Engineer: The target is a bacterial sigma-54 dependent DNA-binding response regulator: MFQRKILIIDDEDVICKACKMVLNEQEFSCDHCLSGVEGLERVMNGSYDMLLLDMKLKDMDGMEILERVKKEKPDLYVIVITGYSTLANTVKAMKLGANDYLSKPFADHELIKAVKDLLNNDLLNKDQ

The starting nanobody, numbered sequentially along its chain, is: QVQLQESGGGLVQAGGSLRLSCAASGSRFIFNFFGWYRQAPGKQRELVAHSLRSGFTDYADSVKGRFTISRDNAKNTVYLQMNSLKPEDTAVYYCNAIFPPRRGEVLDYWGQGTQVTVSS

Structure prediction before any mutation:
């Protein structure tokens, strides 16, 4: 069985641990980083299937991380997570290739659904 | 070829309601983003509402509480319910859909627009 790997980049430790607990119960392998610089380095050097990315990080612009990741790893699924959504930021993230978007706060089932809709069901194959 | 077709526009008196529809054809994508934009003559096109794959919706301040976006993924259709319409809502309304890159290319589709005219 090939276990899917998820990296979480969010500077809020409580959020990372909560997401990790929820996703580990769904049998995903989850790592987290509390900084954008470290997270970007880890995602670029690692073999992750999905990135959960907070747009508001203390050390880097999350939008810059999204753009660089999608340029270098176009097959990596990216779910944006933020408490600071605006119409403009949401559109920008989608145009940069974000695969989904969760506004904080979100329920456990919302996180699980967003992750599973991309990783387990492969909705792109349904469109074939 | 993916095509977006808006319908439901027309002339309505202030305080009235209209429901816009946008049907996507030529693809069975579950679009990551549906947006309704509007453009009044001589003005820039502005986003008024969006609906994301996750179910997250958001609205421009000028339409909050009056407009409701919804989607029906089985019909590949997005709707905009417009209530308590004002003359300043008069514009061409455009549907937009975004399918993010699976292999590196973001696909950005636009409809041809439907006119909404709100009379005093």

Analyst: Every structure and binding verdict here is a computed prediction, not a measurement.

Engineer: Does the binder edit F33→Y improve binding?

Analyst: Yes, predicted binding improves, making this variant the reference, the design to build on and compare against. Either CDR1 ring rests against target V91 and M94, and binder H50 now also reaches target L87. The hydroxyl makes no evident hydrogen bond, so the benefit may lie in subtly better seating.

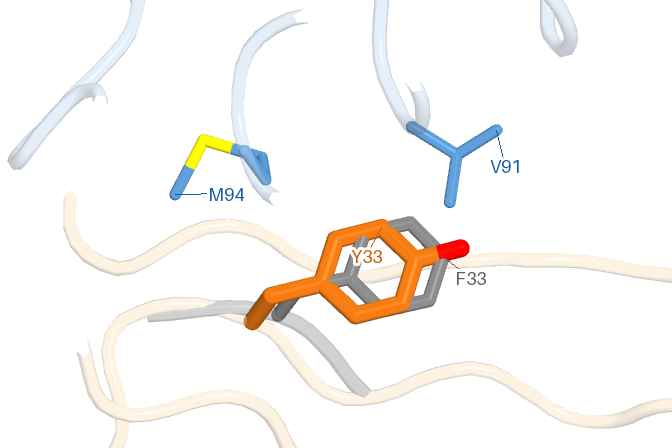
F33→Y beside target V91 and M94, with the old side chain gray, the new one orange and target residues blue. Throughout, dashed lines are the polar contacts of just the one model drawn; the text follows the consensus of the predictions, so the two can differ.

Engineer: What consequence do F34→M and D58→L have?

Analyst: Predicted binding weakens. Binder position 34 has no lasting contact either way. In CDR2, leucine keeps aspartate's contact with target L87 and adds S85 and T86. Those polar neighbours may suit it poorly, but either edit could be responsible.

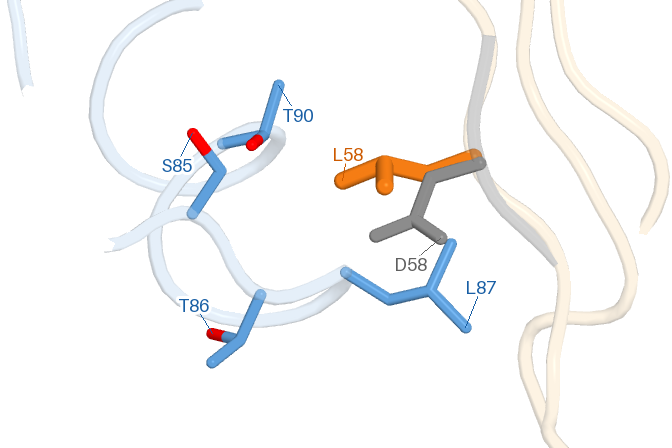
D58→L beside target S85, T86, L87 and T90.

Engineer: True or false: R103→L changes binding very little.

Analyst: True, as modelled, so the reference stays. The CDR3 arginine only grazes target D75, and leucine grazes P74 and D75, suggesting that this side chain contributes little.

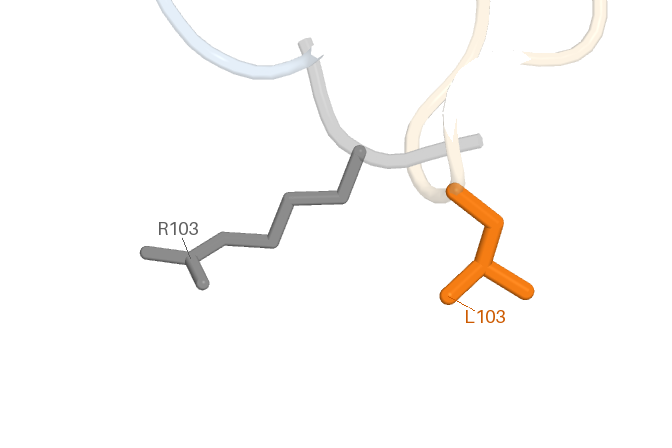
R103→L, with the old binder laid onto the new pose and no target residue close enough to draw.

Engineer: Is complex formation favoured or disfavoured by H50→Y?

Analyst: Strongly disfavoured, in the prediction. The CDR2 tyrosine keeps histidine's contacts with target L87 and T90 and even adds a hydrogen bond to T90. The contacts don't explain the loss, though the larger ring may fit poorly.

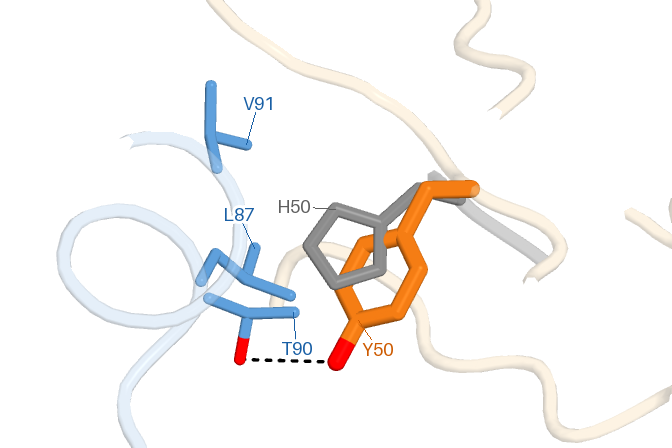
H50→Y beside target L87, T90 and V91.

Engineer: Do F56→P and F99→V improve binding?

Analyst: No, predicted binding worsens. In CDR2, proline keeps target S103 but loses Y101, while in CDR3 valine gives up a faint touch on target N125. Binder G55 gains a backbone hydrogen bond to target Y101, but packing with target N99, L118 and Q128 goes. Losing the ring at 56 is one plausible cause.

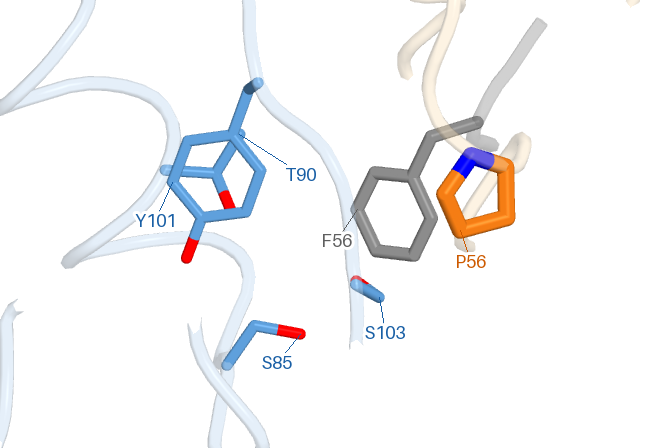
F56→P beside target Y101 and S103.

Engineer: What do Y33→I, R53→P, D58→Y and V106→K do to binding?

Analyst: It is predicted to become much weaker. In the reference, binder Y33 meets target V91 and M94, R53 meets target D100 and L118, D58 meets target L87, and V106 skims target M94 through G97. The variant cannot be placed reliably, so there are no new contacts to interpret.

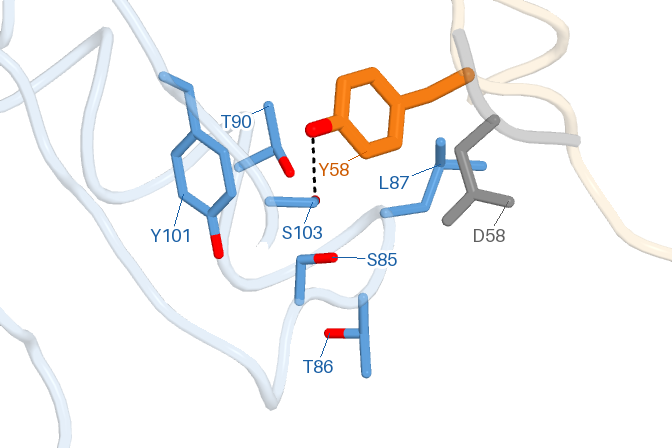
D58→Y with target S85, T86, L87 and T90.

Engineer: True or false: S54→T, F56→P, F99→Y and D108→S change binding very little.

Analyst: False; computed binding deteriorates sharply. Binder S54 hydrogen-bonds to target D100 through both backbone and side chain, and to the target Y101 backbone; threonine keeps only the side-chain bond to D100. Proline again loses target Y101, and binder S108 drops the salt bridge to target K95. A new hydrogen bond from binder Y99 to target D127 apparently cannot compensate.

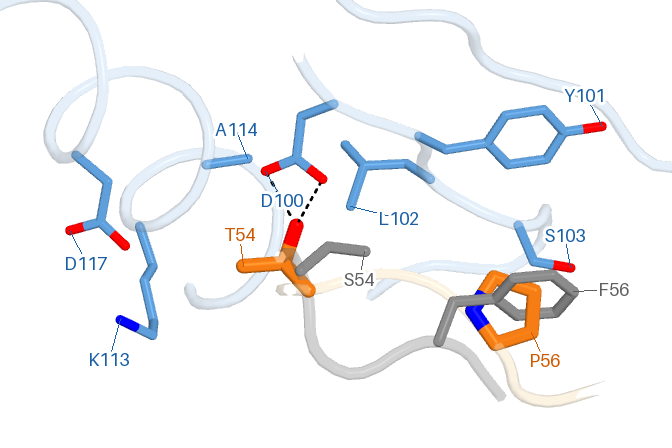
S54→T and F56→P beside target D100, Y101 and S103.

Engineer: Do L52→T, R53→H, F56→S and R102→M favour or disfavour the complex?

Analyst: They are predicted to disfavour it. Binder positions 52 and 56 trade packing against target T90, M94, Y101 and S103 for hydrogen bonds to the target backbone. Position 53 moves from target D100 and L118 to D117, and methionine keeps target Y77 but loses D75 and the D122 salt bridge. The new polar bonds may not repay the lost packing and charge pairing.

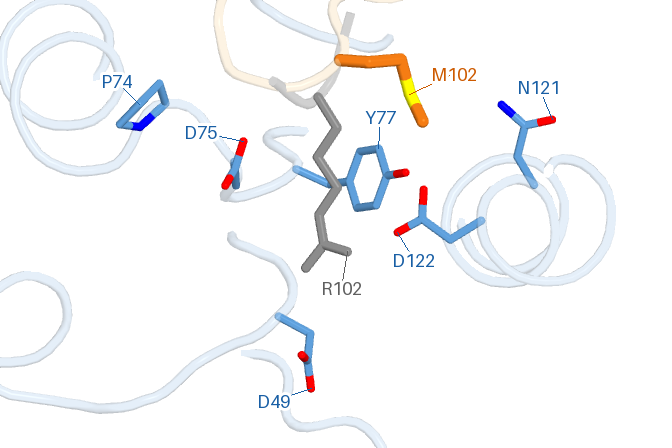
R102→M with target D75, Y77 and D122.

Engineer: Do F29→R and P101→A improve binding?

Analyst: Yes, in the prediction, and both enter the reference. In CDR1, phenylalanine lies against target D127 and Q128, whereas arginine only brushes Q128. Binder position 101 swaps a faint touch on target P74 for one on Q128. The benefit may be indirect, since binder R53 gains a hydrogen bond to target N125 and binder F99 settles against that same residue.

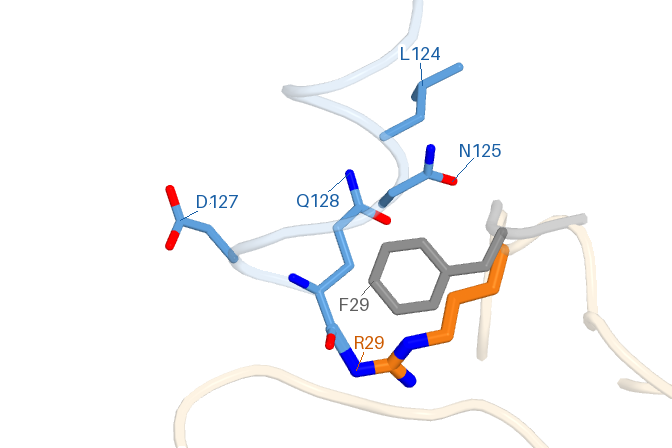
F29→R near target N125, D127 and Q128.

Engineer: What follows from R28→F, N32→A, F56→Q and R102→Y?

Analyst: Modelled binding weakens. Binder position 28 has no stable contact either way. Alanine loses the hydrogen bond to the target N99 backbone, glutamine exchanges target Y101 for a bond to the S103 backbone, and tyrosine keeps target K126 but loses D127. Binder L52, R53 and S54 also shed contacts, suggesting a loosened CDR2.

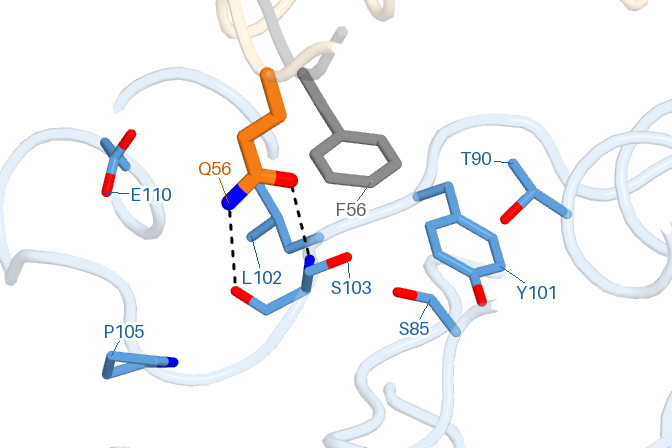
F56→Q beside target Y101 and S103.

Engineer: True or false: D58→H with R102→E makes little difference.

Analyst: False; predicted binding deteriorates. Histidine keeps target L87, bonds to its backbone and adds T86. Glutamate keeps target K126 but loses D127. A negative charge near that aspartate could be the cost, though neither edit is isolated.

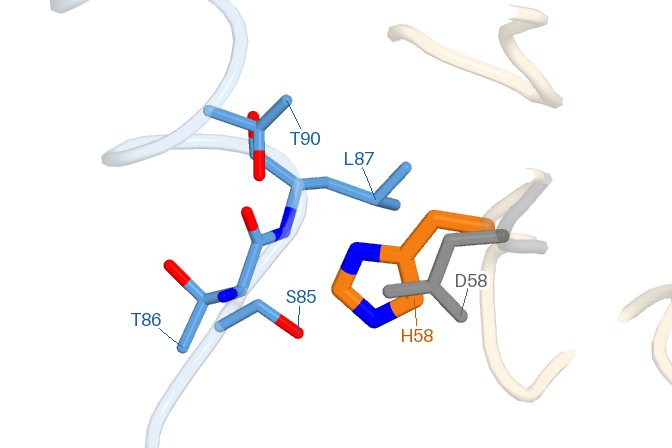
D58→H beside target T86 and L87.

Engineer: Is complex formation favoured or disfavoured by D58→E?

Analyst: Neither, as computed, so the reference keeps D58. The longer acid trades contact with target L87 for hydrogen bonds to S85 and T90, apparently an even exchange.

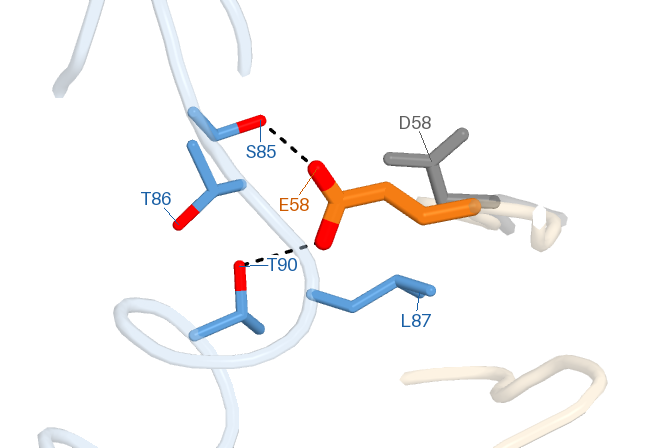
D58→E beside target S85, L87 and T90.

Engineer: Does R53→E improve binding?

Analyst: No, predicted binding worsens. The CDR2 arginine hydrogen-bonds to target N125 and the D117 backbone and leans on L118. Glutamate loses these interactions and, despite touching target D117 and making a backbone bond to K113, puts negative charge near target D100 and D117. Repulsion is a likely explanation.

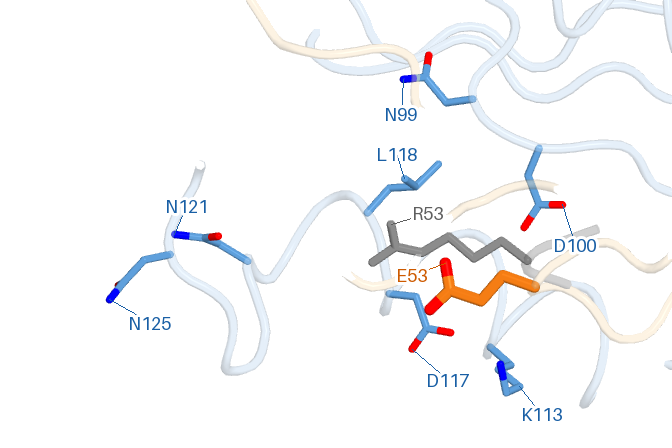
R53→E among target D100, K113, D117 and N125.

Engineer: What consequence do L52→D, F56→A, F99→Y and P100→S have?

Analyst: Expected binding becomes far weaker, and no trustworthy arrangement emerges. In the reference, binder L52 and F56 both meet target Y101, F99 meets target N125, and P100 meets target G97 and N99. Removing so much nonpolar surface while placing a charge near target M94 may undo the fit.

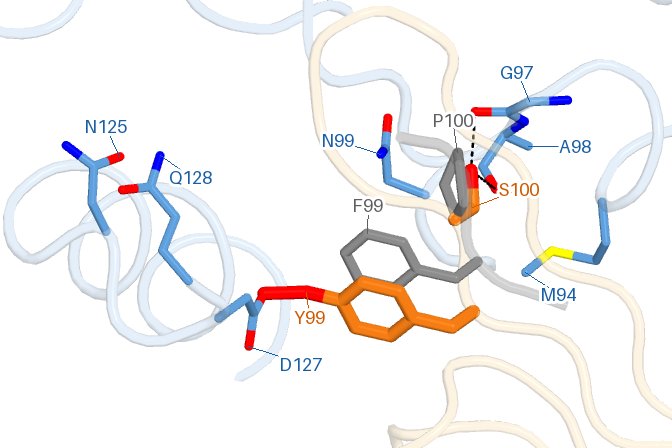
P100→S and F99→Y with target G97, N99 and N125.

Engineer: True or false: S54→K and F56→W leave binding much the same.

Analyst: False; modelled binding falls steeply and the binder shifts. Lysine loses serine's hydrogen bonds to target D100, though it still bonds to Y101. Tryptophan leaves target Y101 and S103 for S85, T86 and L87. Binder Y33 loses target M94, and framework L47 loses target L87. Together, the larger side chains may be too bulky here.

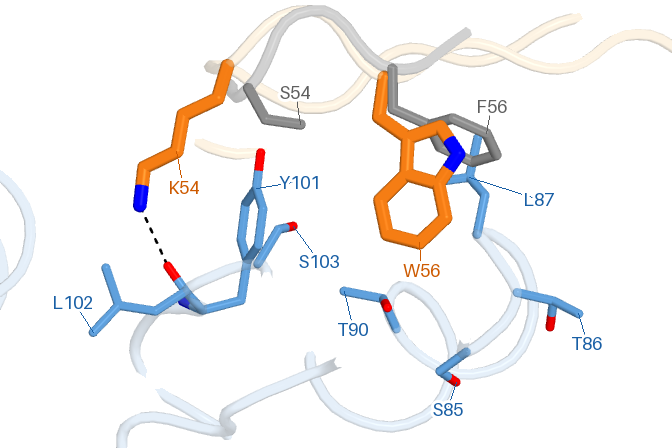
F56→W and S54→K near target S85, L87 and Y101, with the old binder laid onto the new pose.

Engineer: Is the complex favoured or disfavoured by N32→R, Y33→F, Y59→L and D108→S?

Analyst: Heavily disfavoured, by prediction. Arginine keeps the bond to target N99 and adds M94, while binder positions 33 and 59 keep their contacts, although Y33→F reverses an earlier gain. Serine again removes the salt bridge to target K95, and binder R53 and S54 lose hydrogen bonds, with R53 now near the like-charged target K113. Several losses probably add up.

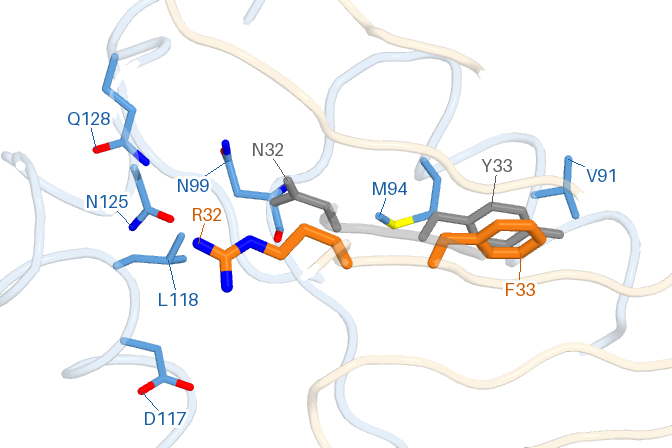
N32→R and Y33→F beside target V91, M94 and N99.

Engineer: Do I30→R, N32→S, L52→V and I98→L improve binding?

Analyst: Yes, predicted binding improves, and this variant becomes the reference. In CDR1, R30 forms a salt bridge with target D117 where isoleucine has no lasting contact, while S32 gives up the bond to target N99. Binder V52 keeps target M94 and Y101 but loses T90, and L98 keeps target M94 and K95. Binder R53 and F56 add target D100 and S85, respectively. The salt bridge may help, but the edits share the credit.

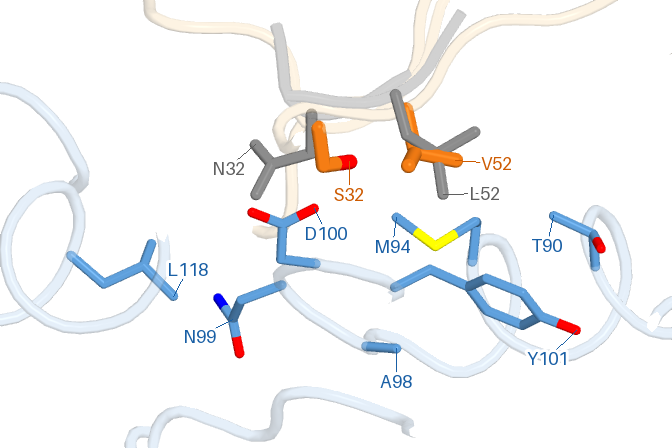
L52→V and N32→S beside target M94, N99 and Y101.

Engineer: Which design is best overall?

Analyst: The one carrying F29→R, I30→R, N32→S, F33→Y, L52→V, I98→L and P101→A, predicted to bind far better than the start: QVQLQESGGGLVQAGGSLRLSCAASGSRRRFSYFGWYRQAPGKQRELVAHSVRSGFTDYADSVKGRFTISRDNAKNTVYLQMNSLKPEDTAVYYCNALFPARRGEVLDYWGQGTQVTVSS

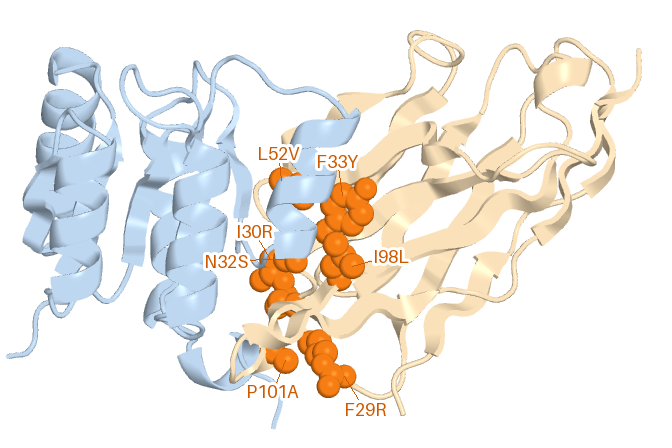
The final complex, with the target pale blue, the binder pale orange and side chains that differ from the start as orange spheres.

Engineer: What does this target want from a binder?

Analyst: The predictions favour covering the target helix from L87 to K95 with binder Y33, L47, H50 and aliphatic residues at 52 and 98. Along the target strand, they favour a small hydrogen-bonding serine at binder 54, facing target D100 and Y101, and phenylalanine at 56 against target Y101 and S103. Every variant replacing S54 or F56 fares worse, though always alongside other edits. Arginines at binder 29, 30 and 53 complement the acidic target D127 and D117, while R103→L and D58→E are tolerated.

The predictions argue against an acid at binder 53, tyrosine at 50 and, less certainly, polar residues at 52 or serine at 108. They often leave a new hydrogen bond unrewarded when existing packing or charge pairing is lost.